User: Which surface of the target does this minibinder cover? The target is a bacterial DUF1330 domain-containing protein, and the binder has 65 residues.

Target: MALNPTQEQIQKLLQSGHEGPVAMVNLLTFKDKNSYLRYAAGVEKIGGEFGLKLLFWGDVVTTVIGEDVEFQTIAIMEYPSLQAFIEFASSKKYDAIKKHRIEGLESQFLVATKQLKPED

Starting binder: MTKEEFVRVEMRKLVKQGDSEFEAAALMFKILNKNGYLPKGLLTDEQSEENIELFRRVYKEVKAE

The predicted pose of the binder on its target:
Amino acid sequence: MALNPTQEQIQKLLQSGHEGPVAMVNLLTFKDKNSYLRYAAGVEKIGGEFGLKLLFWGDVVTTVIGEDVEFQTIAIMEYPSLQAFIEFASSKKYDAIKKHRIEGLESQFLVATKQLKPED
Amino acid sequence: MTKEEFVRVEMRKLVKQGDSEFEAAALMFKILNKNGYLPKGLLTDEQSEENIELFRRVYKEVKAE
């Protein structure tokens, strides 16, 4: 499973026309949970300057409908904009912790979503 | 209170709500950071490891209560 976006995936995201906050839905399978915890600790230290907010973190209990999923954890991080996501992902601060993400994950899906808010 | 005492108090809450050791450790980094128990800036690998070991130890102790 790929752990980094392709150029095509990034272009598709930027060409989506989406404006405003984006909820990045992570579906994660781990090969080294300690390494991933080092990454998560890093994100906690640097994410605030890019406006990141952790919306959800939960371990999969079981699949209730459909075939059993392979991912182990759902983590949802809100970015204030697509630009904020790109700035974070391109930053030197992220580069300093990226190795912990790569070392900790067996596989990842990352899906950009628009969160429905009650006031909308 | 000391960092370890604070971790123990907060860990009891996370264990009570059914969090796994992994979930609890991830949340504890956020809790400590918000409450001023972590140094500014990125943690060194050594600092991260020390915190992870503390969280695991306290989780197991609280779980066994």

Reply: It covers a patch of helices and neighbouring strands, where aromatic and aliphatic side chains lie among charged ones. The structures and every shift in binding described here come from computation, with no measurement to confirm them.

User: What does Glu49→Asp do in the binder's third helix?

Reply: The modelled interaction gets stronger. The starting binder has no reliably placed complex, so the contacts of Glu49 are unknown, but Asp49 forms a salt bridge with target Arg38. The shorter side chain may hold its charge at a more suitable distance. This mutant becomes the parent sequence, the baseline for comparison.

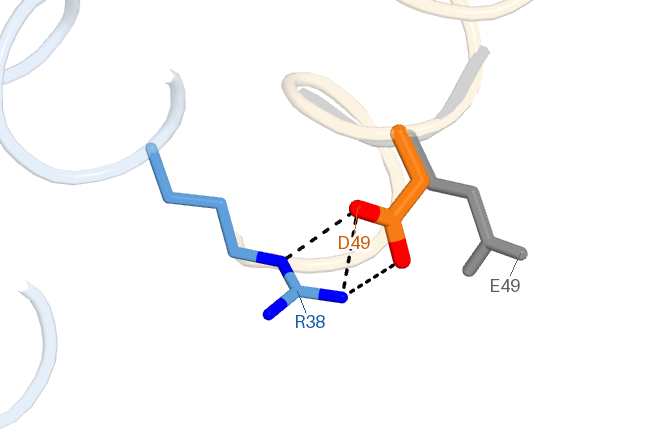
Glu49→Asp beside target Arg38, with the old side chain gray, the new one orange and target residues blue. Here and below, any dashes link polar atoms that lie close in one sampled model; a bond that most other predictions lack is treated as absent in the text.

User: And Asp45→Leu, in the same helix?

Reply: That is a predicted loss. Asp45 hydrogen-bonds to target His100, whereas leucine rests against target Arg38. The new packing apparently cannot replace the polar bond, so Asp45 stays.

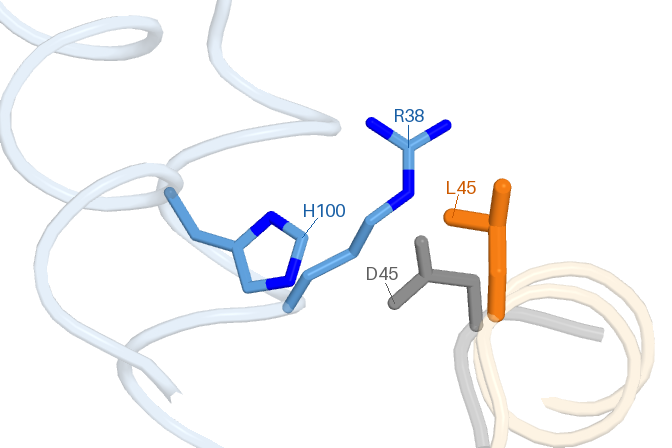
Asp45→Leu with target Arg38 and His100.

User: What about Leu27→Ala in the second helix?

Reply: Predicted binding is essentially unchanged. Leu27 only grazes target Leu54, and alanine has no lasting contact, so there seems to be little to lose. The parent sequence keeps leucine.

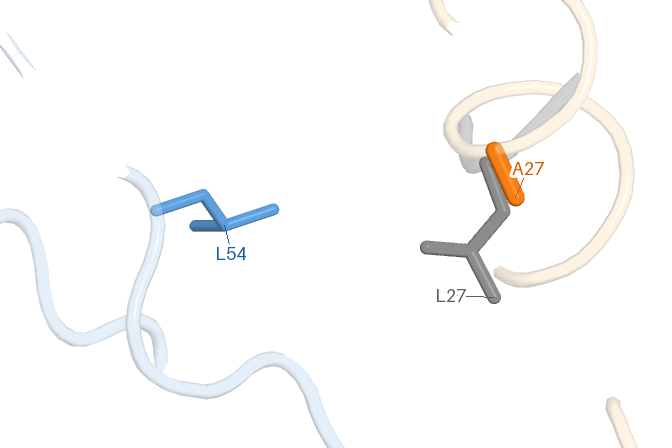
Leu27→Ala near target Leu54.

User: How does Lys30→Ala fare?

Reply: It weakens the modelled interaction. From the second helix, Lys30 lies against target Glu44 and forms a salt bridge with it. Alanine still touches Glu44 but has no charge to pair with it, which probably explains the loss. Lysine is retained.

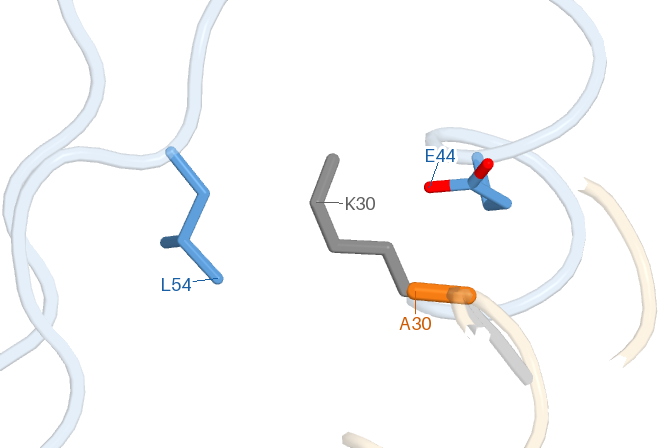
Lys30→Ala with target Glu44 and Leu54.

User: What happens with Glu23→Ser, also in the second helix?

Reply: There is a large predicted gain. Glu23 lies against target Trp57 and Asp59 and bonds to the Asp59 backbone, but brings two negative charges close together. Serine hydrogen-bonds to both residues and still sits against Trp57. Relief of that repulsion, with a well-placed hydroxyl, likely outweighs the lost packing between binder Asn33 and target Lys45. Ser23 joins Asp49 in the parent sequence.

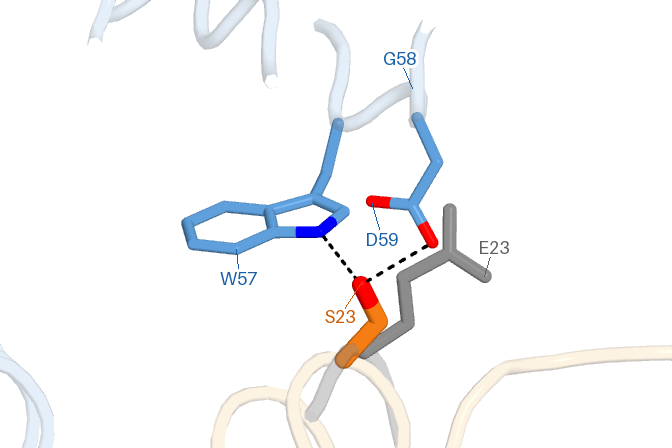
Glu23→Ser with target Trp57, Gly58 and Asp59.

User: Back at binder position 45, what does Asp45→His do?

Reply: The modelled interaction gets much weaker. Histidine gives up the hydrogen bond to target His100, instead touching and bonding to target Arg38, while binder Asn33 regains its packing with target Lys45. Both replacements at this position lose His100, suggesting that this partner matters. Asp45 remains.

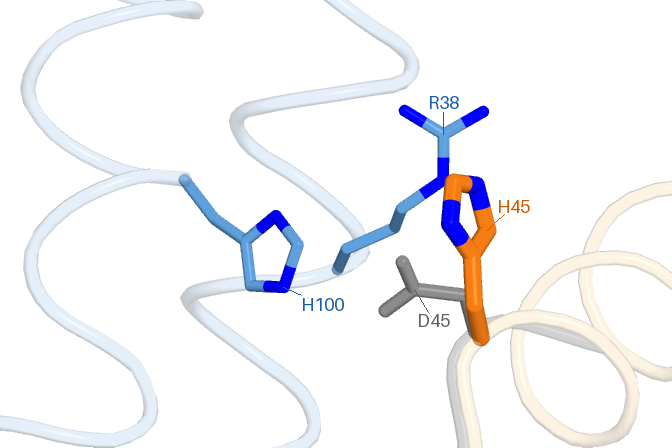
Asp45→His with target Arg38 and His100.

User: And Arg56→Leu, further along the third helix?

Reply: The prediction hardly moves. Arginine's hydrogen bond to target Asn34 gives way to a faint contact from leucine, so arginine seems to bring little net benefit here. The mutation is not carried forward.

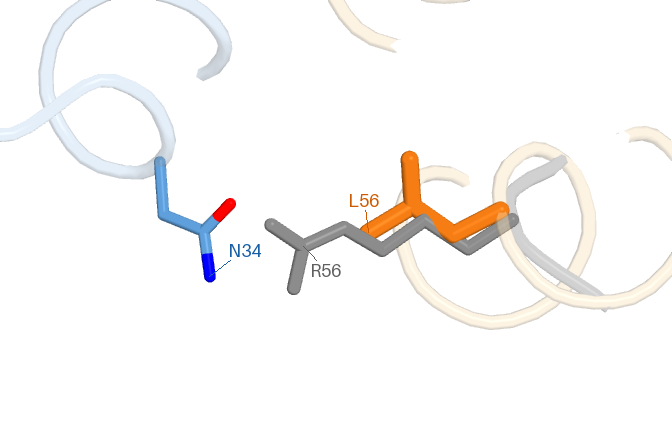
Arg56→Leu beside target Asn34.

User: What comes of Ala26→Asp in the second helix?

Reply: A large predicted loss follows. Ala26 nestles against target Trp57, while aspartate presses on both Trp57 and Leu37. Binder Phe22 loses its packing with Trp57, and binder Ser20 and Ser23 lose hydrogen bonds to target Asp59 and Trp57, respectively. A larger, charged group in this hydrophobic spot probably unsettles its neighbours, so alanine stays.

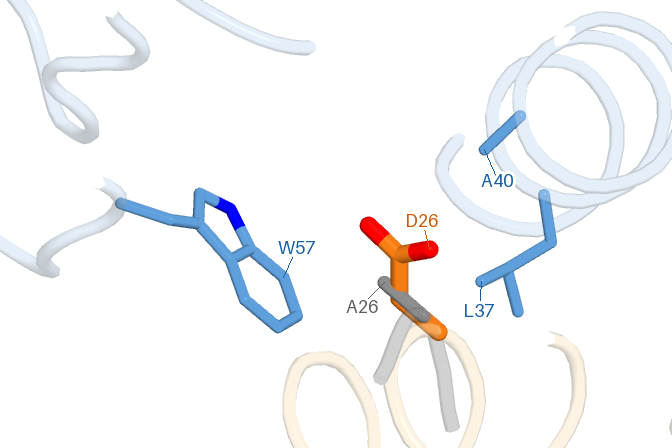
Ala26→Asp with target Leu37, Ala40 and Trp57.

User: How about Leu38→Trp in the binder's loop?

Reply: This makes the modelled interaction far weaker. Leucine just brushes target Lys45, whereas tryptophan lies across target Ala41, Glu44 and Lys45. The added contacts do not explain the loss, though the bulky ring may be hard to accommodate. Leucine is kept.

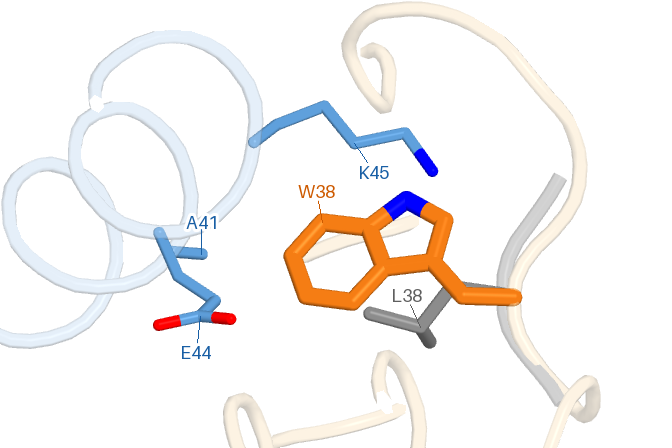
Leu38→Trp with target Ala41, Glu44 and Lys45.

User: What does Arg56→Gln give?

Reply: It gives a predicted gain. Both side chains hydrogen-bond to target Asn34, so the contacts alone do not account for it. Perhaps glutamine benefits from being shorter and neutral while keeping a bond that leucine cannot make. Gln56 enters the parent sequence.

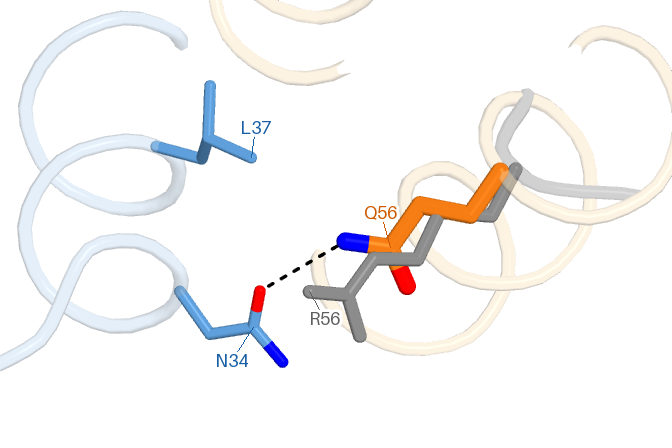
Arg56→Gln with target Asn34 and Leu37.

User: And Asp49→Tyr?

Reply: The modelled interaction weakens sharply. The salt bridge from Asp49 to target Arg38 disappears, and tyrosine finds no stable partner. Binder Asp45 switches from target His100 to Arg38, and binder Leu42 loses its packing with target Gly42 and Ile97. Asp49 may therefore help organise this whole region, and it stays.

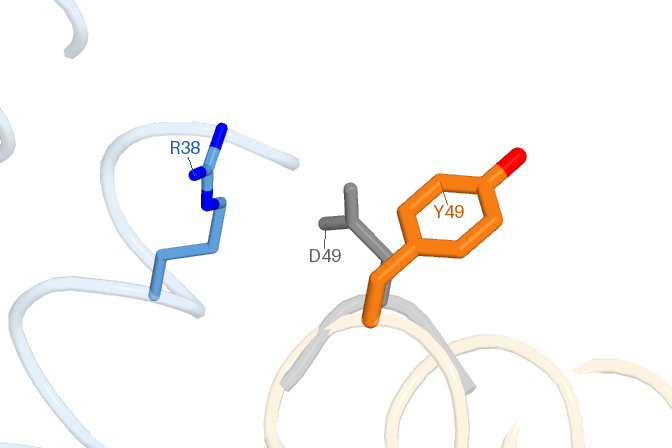
Asp49→Tyr beside target Arg38.

User: How does Phe29→Leu in the second helix turn out?

Reply: The predicted loss is large. Phe29 rests on target Ala41, and leucine touches both Ala40 and Ala41. Elsewhere, binder Leu43 gains contact with target Lys45, but binder Phe22 loses target Tyr36. The flat ring may seat the helix better over this small-residue surface. Phenylalanine is retained.

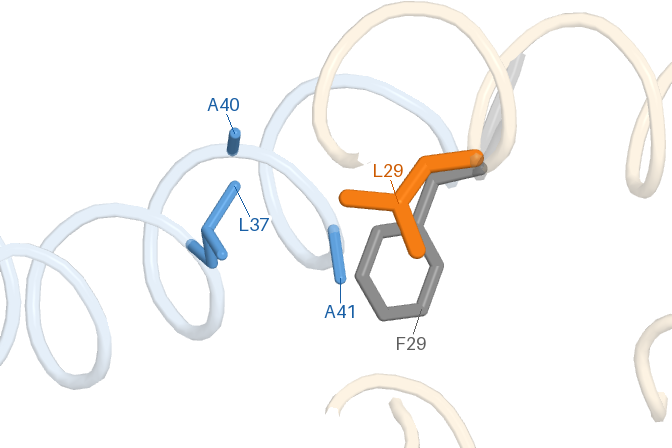
Phe29→Leu with target Leu37, Ala40 and Ala41.

User: What about Ser20→His, in the loop before that helix?

Reply: The modelled interaction is weaker. Serine hydrogen-bonds to target Asp59, while histidine merely lies against it. A small hydroxyl seems better placed to meet the carboxylate, so Ser20 remains.

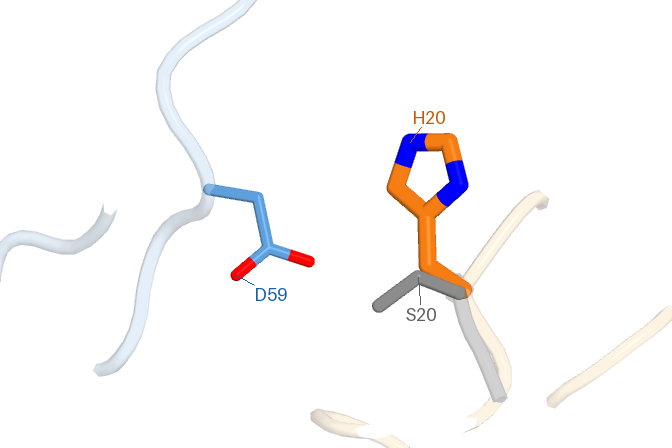
Ser20→His beside target Asp59.

User: What is the effect of Ile52→Leu in the third helix?

Reply: It brings a large predicted loss. Both residues contact target Leu37, which leaves the result unexplained. The two isomers branch at different carbons, so fit may depend on exact shape. The parent sequence keeps isoleucine.

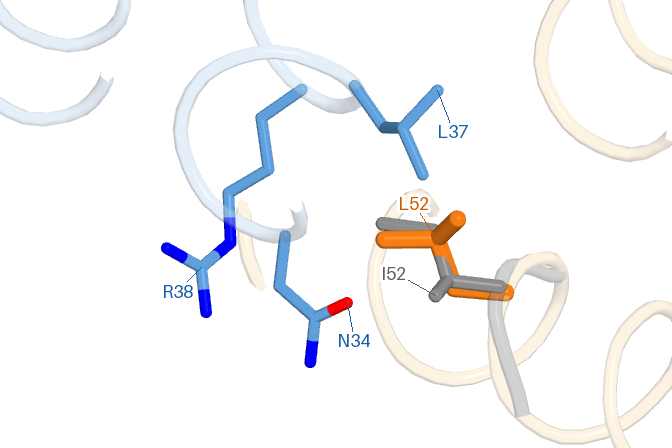
Ile52→Leu with target Asn34, Leu37 and Arg38.

User: And Phe22→Leu in the second helix?

Reply: The modelled interaction holds about level. Phe22 sits among target Phe30, Lys33, Tyr36, Leu37 and Trp57. Leucine loses Tyr36 and Trp57 but keeps the others, and binder Ser20 gains a backbone hydrogen bond to target Asp59, which may compensate. Phe22 stays in the parent sequence.

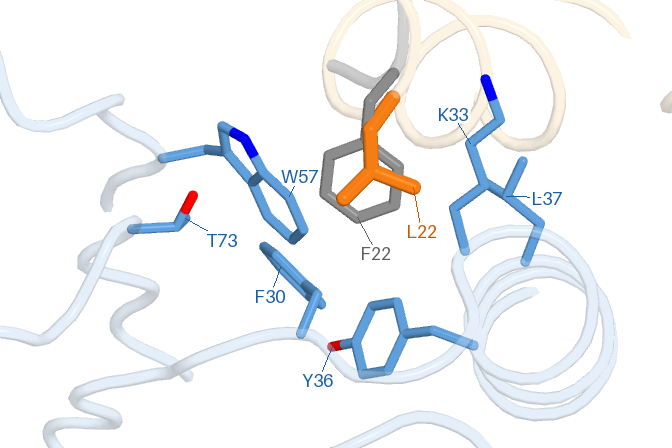
Phe22→Leu with target Phe30, Lys33, Tyr36, Leu37 and Trp57.

User: What does Glu21→Ser do next door?

Reply: No appreciable change is predicted. Neither side chain makes lasting contact with the target, consistent with a position outside the interface. The mutation is not adopted.

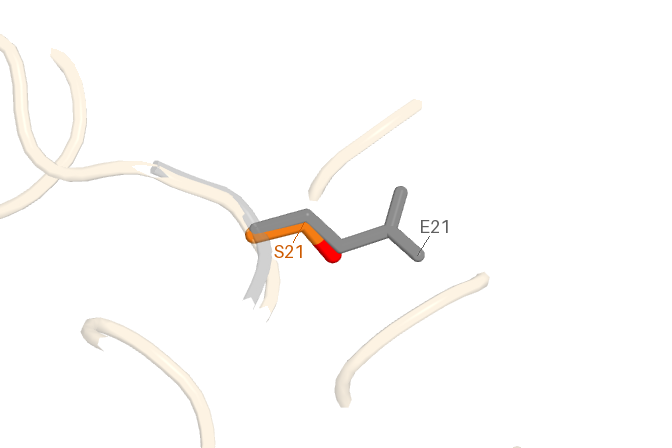
Glu21→Ser, with no target residue close enough to be drawn.

User: How does the Phe22→Ser mutant compare?

Reply: Its modelled interaction is much weaker. In place of the ring's broad packing, serine only skims target Lys33, Leu37 and Asp59. Binder Ser23 and Lys30 also lose their packing with target Trp57 and Leu54, respectively. Since leucine is tolerated, this site probably needs hydrophobic bulk more than aromaticity. Phe22 is kept.

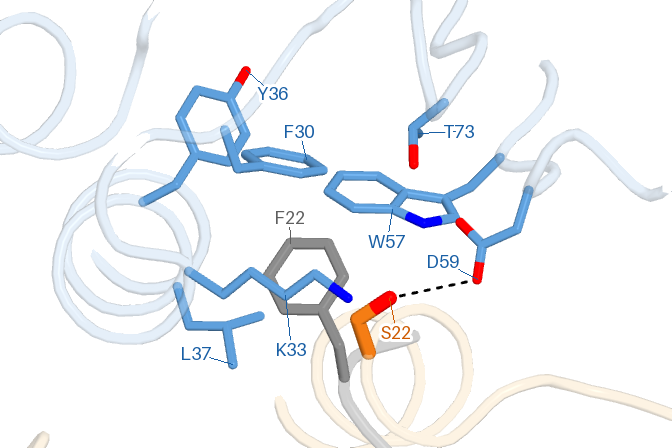
Phe22→Ser with target Phe30, Lys33, Tyr36, Leu37, Trp57 and Asp59.

User: Which sequence ranks highest overall?

Reply: The Glu23→Ser/Glu49→Asp/Arg56→Gln mutant does, with a large predicted gain over the start and a confidently modelled interface.

Its sequence is: MTKEEFVRVEMRKLVKQGDSEFSAAALMFKILNKNGYLPKGLLTDEQSDENIELFQRVYKEVKAE

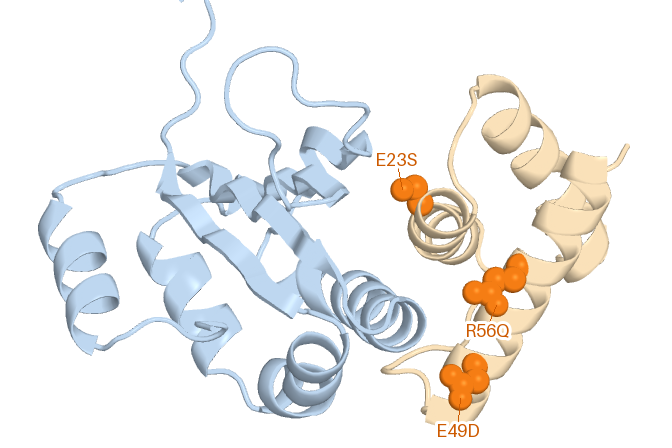
The whole complex, with the target pale blue, the binder pale orange and the Glu23→Ser/Glu49→Asp/Arg56→Gln side chains as orange spheres.

User: So what does this target want from a binder?

Reply: The predictions favor a closely fitted hydrophobic centre. On the binder, that means phenylalanine or leucine at 22 near target Phe30 and Leu37, a small alanine at 26 against target Trp57, phenylalanine at 29 over target Ala41, and isoleucine at 52 against target Leu37.

Around that centre, they favor matched polar partners. Binder Ser20 and Ser23 offer hydroxyls to target Asp59, while binder Lys30 and Asp49 pair with the opposite charges of target Glu44 and Arg38. Binder Asp45 hydrogen-bonds to target His100, and the neutral binder Gln56 to target Asn34. Binder positions 21 and 27 appear to contribute little.

The predictions argue against an acid beside target Asp59, a charged group at binder position 26, a small polar residue at 22 and tryptophan at 38. They also disfavor trading the polar bonds at binder positions 20, 30 and 45 for packing alone, or treating leucine as an equivalent at 29 or 52.